# Editing a nanobody against dynein light chain

Target, a dynein light chain from Plagiorchiida: MGEVSAIVEGCTMNDEMLEEAVAVSSEAMQQFTLNKDIAAYVKREFDKKYDKSWHCVVGRDYGSFVTHETEHFVDFRLEGLAFLLFKTV

Starting nanobody: AVQLQASGGGFVQPGGSLRLSCAASGFTVNSVAMGWFRQAPGKEREFVSAILRYVERTYYADSVKGRFTISRDNSKNTVYLQMNSLRAEDTATYYCAAPGKPTNYPDRLSKYDYWGQGTQVTVSS

Backbone model:
């Protein structure tokens, strides 16, 4: 966790939530190897901490466009892996 | 024990460059937001730059945008402030600092609980 910083591609979250998104994603990458398991971990942790309903996509090469709640969106890269994390109703 | 040590100050002519270093011990620099502040004689300490924990998200005071760059080297546990196009008004003691807890206000002096000793930067023709 302390060795690599994420590169933010787009973000509407406040700074504390952004920092938490990257911390949780780094934890997921340490525990799981499959992208689907990484995404599930991140989504579940955010549902617990910031209420439902969060969605997470993890991969290396994809396009995305989503509708999300105001101030509840982030798109970042961590160790070459792209994370899309956002909240809906 | 948390310790911060700022270094790299010196005398430089206007238009010149310096790189300040903030070496940390007692924590990893990637796990804590880090800030640079400065204080000229007779003036209040003011915000210069900050970098968030875990992310390459940075903030700059308007007076230094485009001239200064904050960065983090996790392998050396050190944060840097690259200062380019220096002006006489940049003359000050520069301090690095860390907040005691996460904050949404990394530019606010009151959010920073841990301070290093300063390093003097003097810009004079």
């Amino acid at each position: 966790m302390g060795e690599v910083s994420a590169i933010v591609e787009g973000c509407t979250m406040n700074d504390e939530m952004l920092e938490e998104a990257v911390a949780v994603s780094s934890e997921a990458m340490q525990q799981f190897t499959l992208n689907k398991d990484i995404a599930a971990y991140v989504k579940r942790e955010f549902d617990k901490k910031y209420d439902k309903s969060w969605h997470c996509v993890v991969g290396r090469d994809y396009g995305s466009f989503v509708t999300h709640e105001t101030e509840h969106f982030v798109d970042f890269r961590l160790e070459g892996l792209a994370f899309l994390l956002f909240k809906t109703v | 024990a948390v310790q911060l040590q700022a270094s790299g100050g010196g005398f430089v002519q206007p238009g010149g460059s310096l790189r300040l270093s903030c070496a940390a011990s007692g924590f990893t620099v990637n796990s804590v937001a880090m800030g640079w502040f400065r204080q000229a004689p007779g003036k209040e300490r003011e915000f210069v730059s900050a970098i968030l924990r875990y992310v390459e998200r940075t903030y700059y005071a308007d007076s230094v945008k485009g001239r200064f760059t904050i960065s983090r080297d996790n392998s050396k546990n050190t944060v840097y402030l690259q200062m380019n196009s220096l002006r006489a008004e940049d003359t000050a003691t520069y301090y690095c600092a860390a907040p005691g807890k996460p904050t949404n206000y990394p530019d606010r002096l009151s959010k920073y609980d841990y301070w290093g000793q300063g390093t003097q930067v003097t810009v004079s023709s």

The site includes the target's N-terminal stretch through Val8 and a nearby helix, which carries acidic Asp15, Glu16 and Glu19 beside nonpolar Leu18, Val22 and Ala23. The nanobody's CDR2 loop spans both parts, with CDR1 near the target's N-terminus and CDR3 at the start of the helix.

All structures and outcomes here come from computation, and none has been measured. Numbering is sequential along each chain, without an antibody scheme. Residues belong to the nanobody unless marked as the target's, and each variant is compared with its parent, the best design so far.

## 1. Asn104His

Asn104 in CDR3 touches target Asn14 and Glu16 and hydrogen-bonds to the backbone of target Asp15 and Glu16. What happens with histidine?

Prediction: The edit is expected to hurt, and the nanobody cannot be placed reliably. The ring probably fits the helix's first turn less well than the amide does.

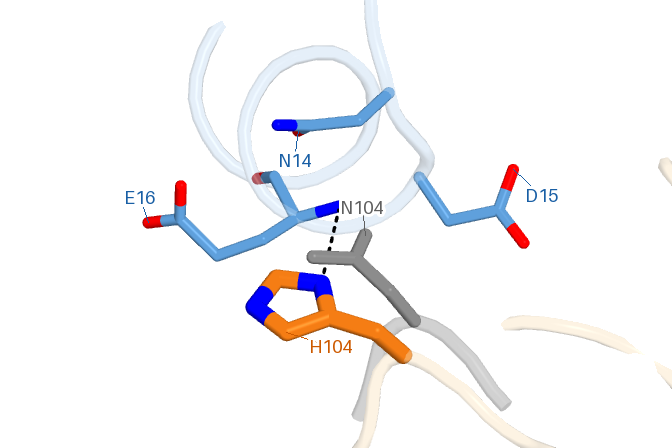
Asn104His, with the old side chain gray, the new one orange, and target Asn14, Asp15 and Glu16 blue. Here and below, any dashes link polar atoms that lie close in one sampled model; the text follows the consensus of the predictions, so the two can differ.

## 2. Leu109Glu

Leu109 in CDR3 has no lasting contact with the target. Does a negative charge here matter?

Prediction: Modelled binding is about the same, and the parent stays. Glu109 also makes no lasting contact, which may be why.

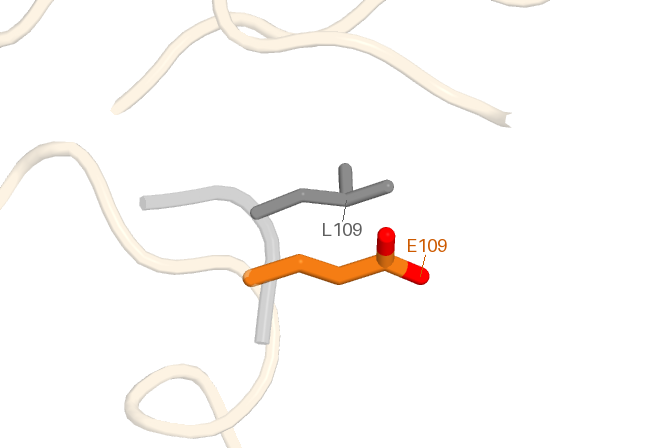
Leu109Glu, with no target residue near enough to draw.

## 3. Tyr54Phe, Pro102Thr, Thr103Ser

Tyr54 in CDR2 lies against target Met1, Glu19, Val22 and Ala23, and its backbone pairs with target Ala6. In CDR3, Pro102 touches target Glu16, while Thr103 grazes target Asp15 and Glu16. How does this trio fare?

Prediction: The variant is less likely to bind, by the model. Its placement is uncertain, and no single edit can be blamed.

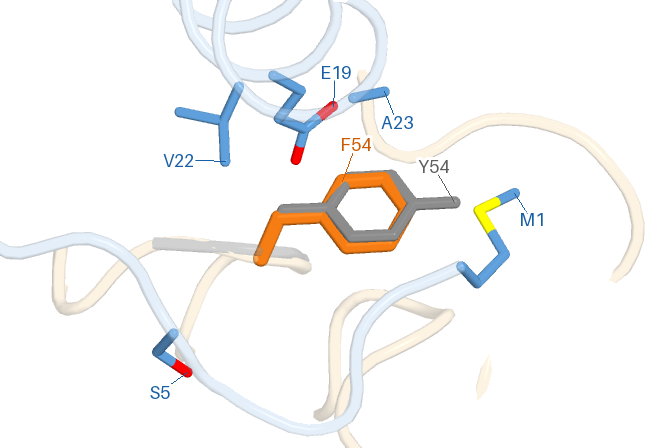
Tyr54Phe near target Met1, Glu19, Val22 and Ala23.

## 4. Asn30Asp

Asn30 in CDR1 touches target Gly2 and hydrogen-bonds to target Ser5 and the backbone of target Val4. Can an acid replace the amide?

Prediction: The swap is predicted to diminish binding, with no dependable pose. Aspartate cannot donate the amide's hydrogen bonds, and target Glu3 may repel it.

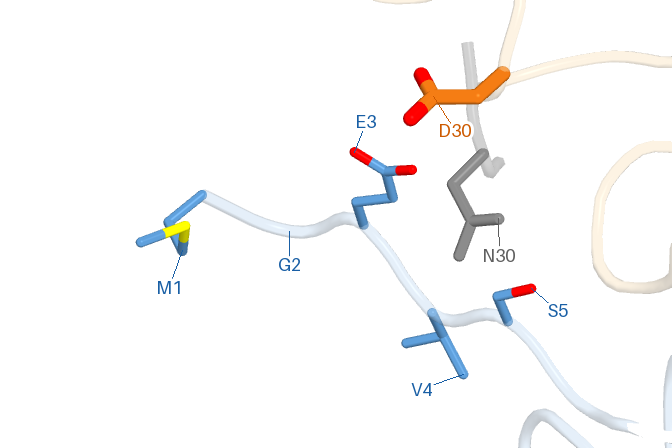
Asn30Asp beside target Met1 through Ser5.

## 5. Ala33His, Tyr54Val, Thr103His

Ala33 in CDR1 just reaches target Glu19, Tyr54 covers target Val22 and Ala23, and Thr103 skims the start of the helix. What do two histidines and a valine do?

Prediction: Together they are expected to hurt. The binding geometry is unresolved, so crowding by the rings and reduced packing at 54 are only possibilities.

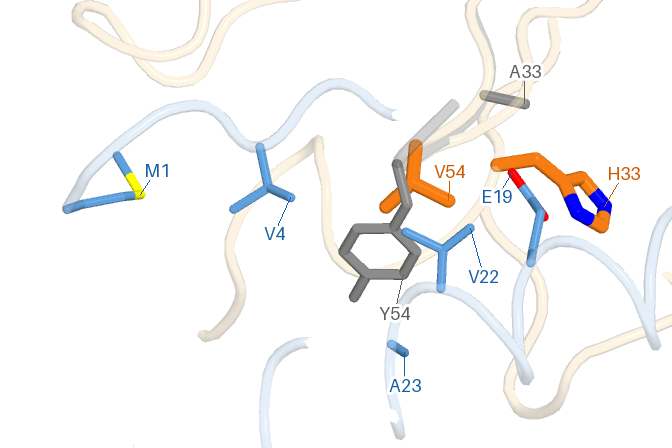
Tyr54Val and Ala33His near target Glu19, Val22 and Ala23.

## 6. Arg57Lys

Arg57 in CDR2 forms a salt bridge with target Asp15 and leans on target Leu18. Does the kind of positive side chain matter?

Prediction: Lysine is predicted to boost binding greatly, and this variant becomes the parent. Lys57 keeps the salt bridge but gives up the contact with target Leu18. Its smaller charged tip may fit better beside the acid, though the contacts alone do not explain so large a gain.

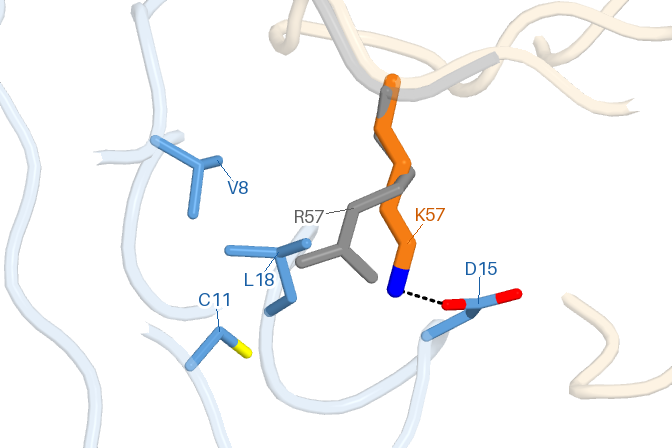
Arg57Lys with target Val8, Cys11, Asp15 and Leu18.

## 7. Arg53Met, Tyr54Val, Pro102Gly

Arg53 in CDR2 holds target Glu19 through a salt bridge, packing and a backbone hydrogen bond. Tyr54 rests on target Val22 and Ala23, and Pro102 now only brushes target Glu16 and Glu19. What follows from replacing all three?

Prediction: Binding is far less likely, by the model, and no clear pose emerges. Lost charge, a shorter side chain at 54 and a looser CDR3 could each contribute.

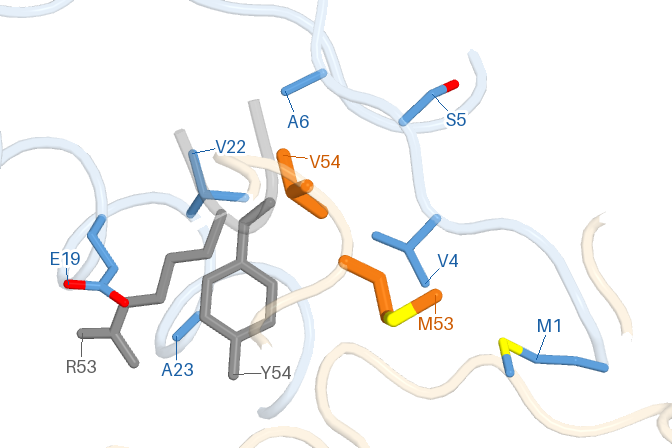
Tyr54Val and Arg53Met near target Ala6, Glu19, Val22 and Ala23.

## 8. Thr28Arg

Thr28 in CDR1 does not consistently touch the target. What does a long, positive side chain change?

Prediction: Little difference in binding is expected, so the edit is not kept. Arg28 forms a salt bridge with target Glu3, and Tyr54 regains contact with target Glu19. An exposed ion pair may barely repay the cost of shedding water.

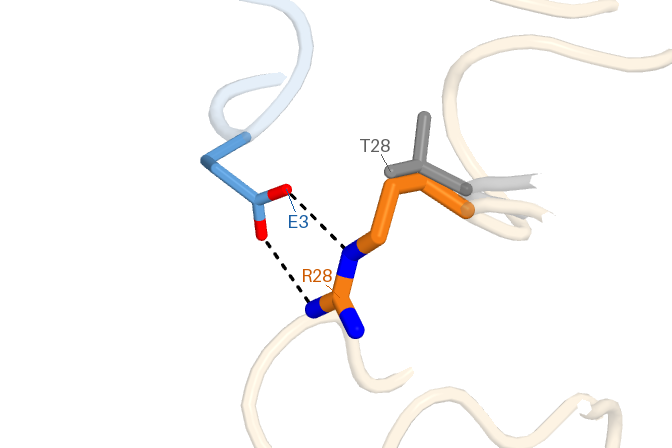
Thr28Arg beside target Glu3.

## 9. Tyr59Phe

Tyr59 in CDR2 sits against target Asp15 and hydrogen-bonds to it. What if its hydroxyl goes?

Prediction: This is expected to hurt badly, leaving the nanobody without a reliable placement. Since the ring remains, the lost hydrogen bond is the likely cause.

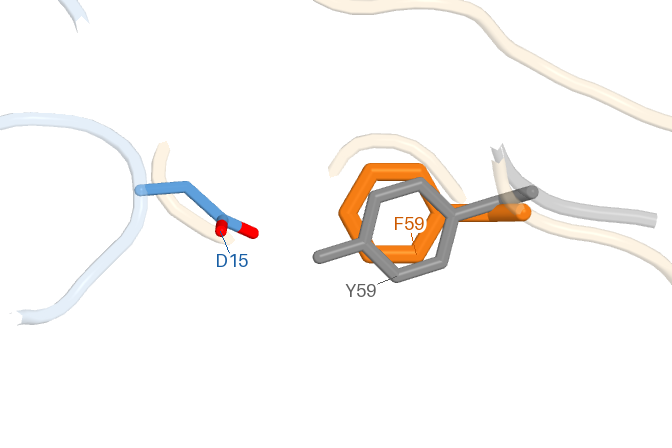
Tyr59Phe beside target Asp15.

## 10. Arg53Asn, Tyr59His, Pro106Arg

Arg53 pairs with target Glu19, and Tyr59 bonds to target Asp15, which Pro106 in CDR3 lightly touches. How do different polar groups suit these acids?

Prediction: They are predicted to diminish binding sharply. The pose is doubtful, but disturbing the partners of both acids is a plausible cause.

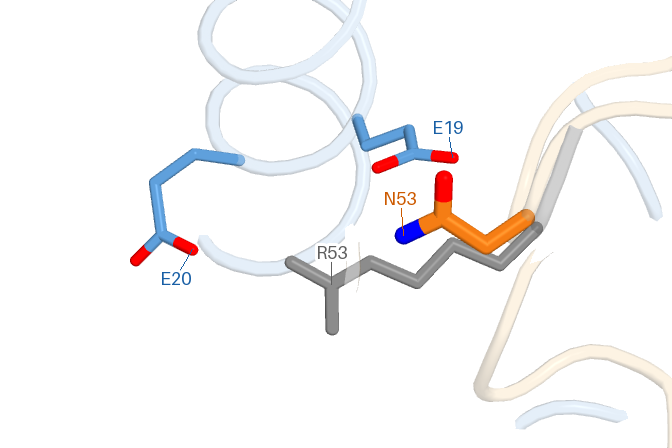
Arg53Asn, overlaid on the parent's pose, with target Glu19 and Glu20.

## 11. Val32Arg, Lys57Arg, Leu109Glu

Lys57 bridges to target Asp15, while Val32 in CDR1 and Leu109 have no regular target partner. What happens when arginine returns to 57 alongside these other edits?

Prediction: The model makes this variant less likely to bind. Arg57 touches target Leu18 without forming the salt bridge, and Arg32 and Glu109 make no lasting contact. Variant 6 suggests that the reversal at 57 is responsible, though it is not isolated here.

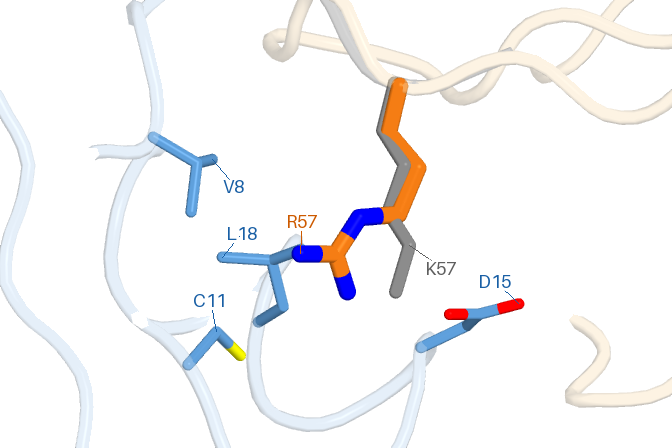
Lys57Arg with target Val8, Cys11, Asp15 and Leu18.

## 12. Ala33Tyr, Tyr54Leu, Asn104Gln

Ala33 grazes target Glu19, Tyr54 covers target Val22 and Ala23, and Asn104 bonds to the backbone of target Asp15 and Glu16. What does resizing them do?

Prediction: The combination is expected to hurt severely, and its contacts cannot be trusted. Glutamine may overshoot the backbone, or Tyr33 may crowd the helix.

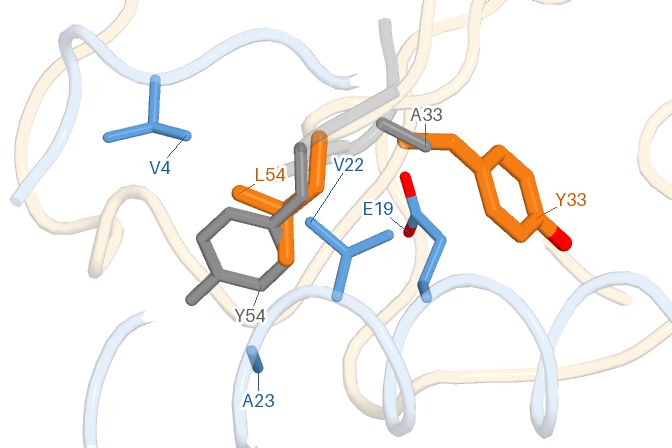
Tyr54Leu and Ala33Tyr near target Val4, Glu19, Val22 and Ala23.

## 13. Asn30Ser, Ala33Lys, Val55Arg

Asn30 hydrogen-bonds to target Gly2, Val4 and Ser5, and Ala33 lies near target Glu19. Val55 in CDR2 nestles among target Val8, Leu18 and Val22. How do a serine and two positive charges fare?

Prediction: By the model, binding becomes much less likely, with no settled pose. Placing arginine in a nonpolar patch is one plausible cost among the three edits.

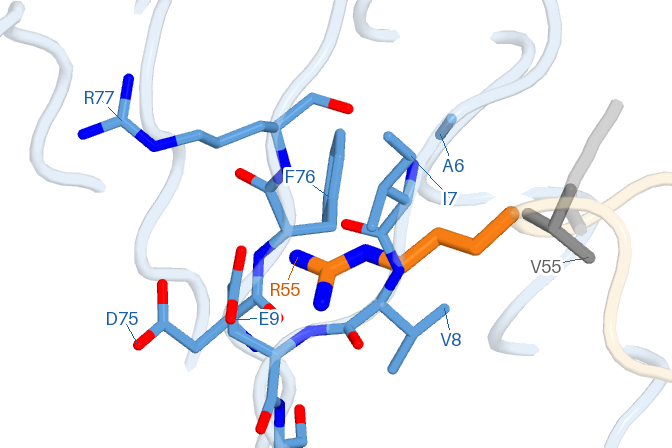
Val55Arg, overlaid on the parent's pose, near target Ala6 through Gly10 and Asp75 through Arg77.

## 14. Asn30Phe, Tyr54Gln, Tyr59Asn

Asn30 bonds to the target's N-terminal stretch, Tyr54 meets target Val22 and Ala23, and Tyr59 engages target Asp15. What comes of trading rings and amides?

Prediction: The trade is predicted to diminish binding. Phe30 touches target Glu3 and Val4 but loses the hydrogen bonds, Gln54 keeps only its backbone bond to target Ala6, and Asn59 still bonds to target Asp15. Val55 leaves target Val8, and framework Asn74 leaves target Glu3. The losses seem to outweigh new contacts from Leu52 to target Leu18 and from Asn104 to target Glu16.

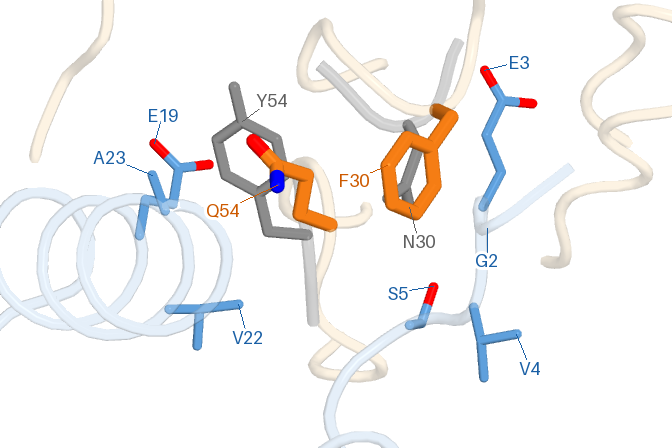
Tyr54Gln and Asn30Phe near target Glu3, Val4, Val22 and Ala23.

## 15. Val32Arg, Tyr54Met, Thr103His

Val32 has no stable target contact, Tyr54 rests on target Val22 and Ala23, and Thr103 skims target Asp15 and Glu16. What is the effect of this set?

Prediction: It is expected to help, and all three edits pass into the new parent. Met54 preserves the packing and the backbone bond to target Ala6. Arg32 finds no partner, His103 remains marginal, and Val55 loses touch with target Val8. Flexible methionine may suit the helix surface, but the contacts do not reveal which edit matters.

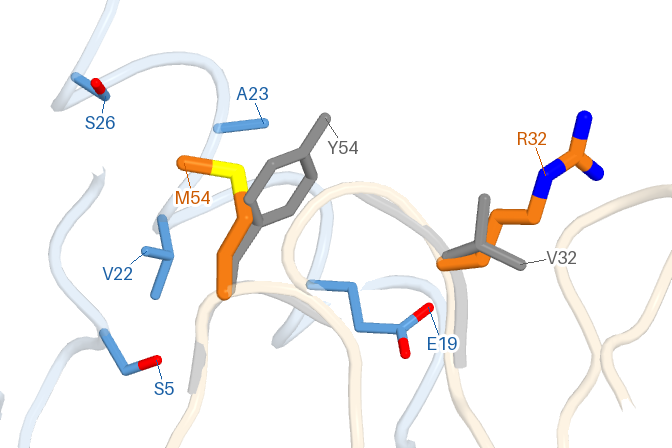
Tyr54Met and Val32Arg with target Glu19, Val22, Ala23 and Ser26.

## 16. Leu52Ser, Met54Phe, Asn104Asp

Leu52 in CDR2 lies across target Asp15 and Glu19, Met54 meets target Val22 and Ala23, and Asn104 bonds to the start of the helix. How does the interface respond?

Prediction: These edits are predicted to diminish binding greatly, and the pose becomes uncertain. Serine may leave a gap, while Asp104 brings negative charge toward two target acids.

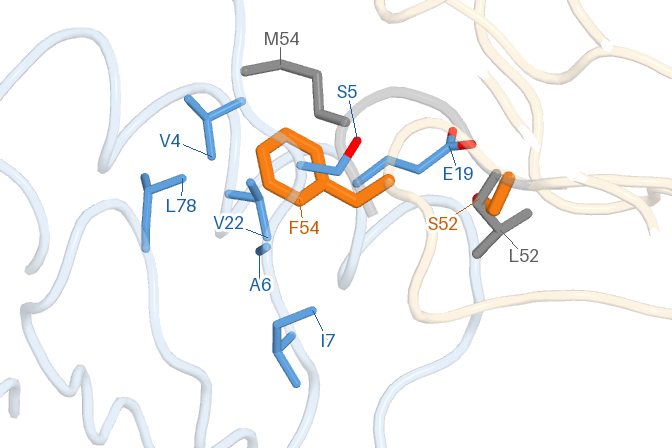
Met54Phe and Leu52Ser, overlaid on the parent's pose, near target Ala6, Glu19 and Val22.

## 17. Val55Lys, Glu56Gln, Lys57Asn

Val55 contacts target Leu18 and Val22, and Lys57 pairs with target Asp15. Between them, Glu56 bonds to target Ser5, touches target Ile7 and pairs its backbone with target Ala6. What if the charges along this stretch are rearranged?

Prediction: The variant is far less likely to bind, by the model, which cannot place it with confidence. Burying a lysine and removing the salt bridge are both likely penalties.

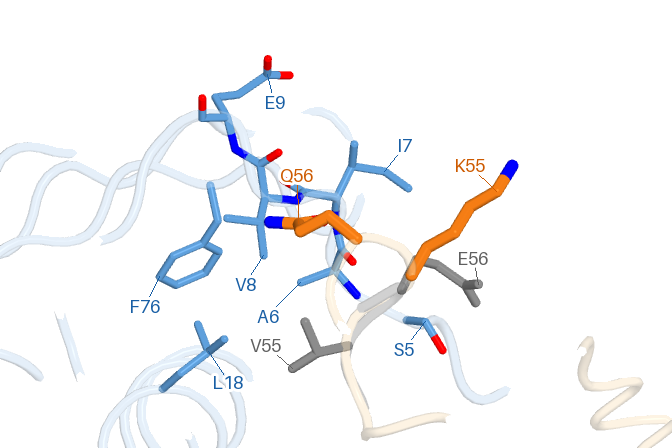
Val55Lys and Glu56Gln, overlaid on the parent's pose, near target Ser5 through Glu9 and Leu18.

## 18. Thr28Arg, Ser31Asn, Leu109Pro

Thr28 and Ser31 in CDR1 and Leu109 in CDR3 all lack persistent target contacts. Does editing them together matter?

Prediction: The set is predicted to boost binding and is carried forward. Arg28 lies against target Glu3 and forms a salt bridge with it, while Asn31 and Pro109 gain no partner. Arg53 loses salt bridges to target Glu19 and Glu20, and Met54 loses contact with target Val22. Thr28Arg alone makes little difference in variant 8, so the new bridge does not clearly explain the gain; loop shape may contribute.

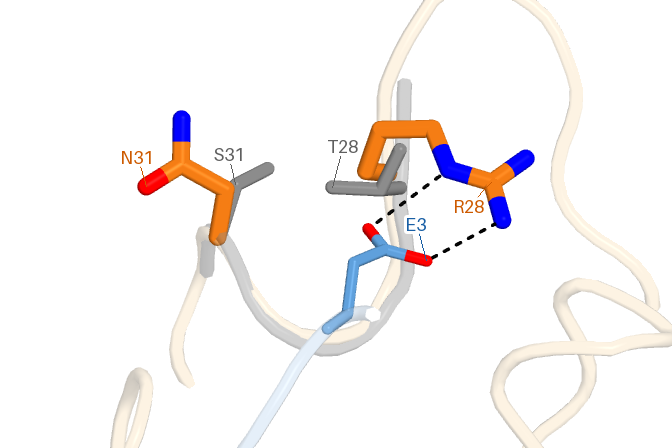
Thr28Arg and Ser31Asn with target Glu3.

## 19. Met54Tyr

Met54 touches target Ala23 and pairs its backbone with target Ala6. What does restoring tyrosine do?

Prediction: The reversal is expected to hurt, so methionine stays. Tyr54 keeps those contacts and adds target Val4, Glu19 and Val22, while Arg53 regains its bridge to target Glu19 and Val55 its contact with target Val8. However, target Ser5 loses its hydrogen bond with Asn30 and its packing with Glu56. The ring may shift the nanobody at the expense of that stretch.

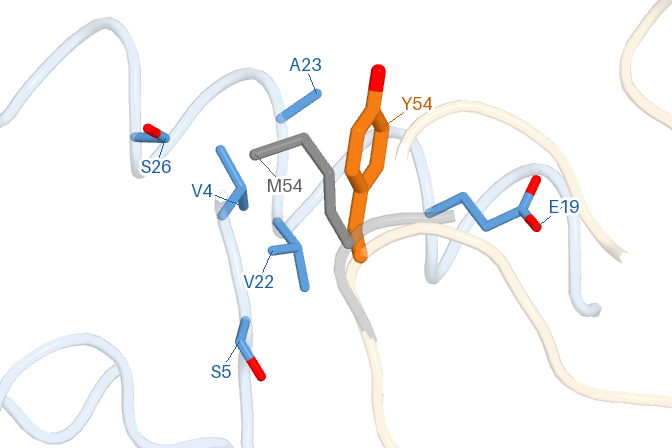
Met54Tyr near target Val4, Ser5, Glu19, Val22 and Ala23.

## The resulting design

The best design overall is variant 18: AVQLQASGGGFVQPGGSLRLSCAASGFRVNNRAMGWFRQAPGKEREFVSAILRMVEKTYYADSVKGRFTISRDNSKNTVYLQMNSLRAEDTATYYCAAPGKPHNYPDRPSKYDYWGQGTQVTVSS

It carries Thr28Arg, Ser31Asn, Val32Arg, Tyr54Met, Arg57Lys, Thr103His and Leu109Pro. By the model, it is far more likely to bind than the starting nanobody, and its interface is predicted with confidence.

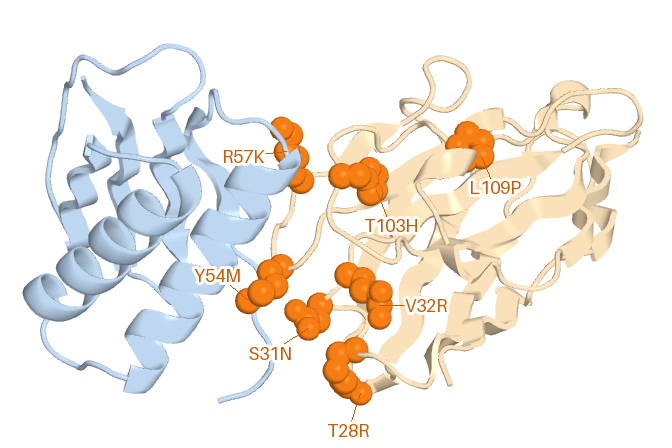
The final complex, with the target pale blue, the nanobody pale orange, and side chains that differ from the start as orange spheres.

## What does this target want from a binder?

The predictions favor well-fitted polar partners around target Asp15: lysine over arginine at 57, tyrosine with its hydroxyl at 59, and asparagine at 104 against the helix backbone. They also favor a neutral amide at 30 for target Val4 and Ser5, and methionine over tyrosine at 54. Single edits support each of these choices.

The modelled interface further rests on backbone pairing of 54 and 56 with target Ala6, Leu52 and Arg53 against target Glu19, and nonpolar Val55 on target Leu18 and Val22. Side-chain preferences at 52, 53, 55 and 56 are less certain, since these change only in combinations. Arg28 can reach target Glu3 but shows no predicted benefit alone.

The predictions argue against an acid at 30, histidine at 104, phenylalanine at 59 and, more tentatively, positive charge at 55 or bulk at 33. They favor preserving the hydrogen bonds around target Ser5 and Asp15 over simply adding contacts.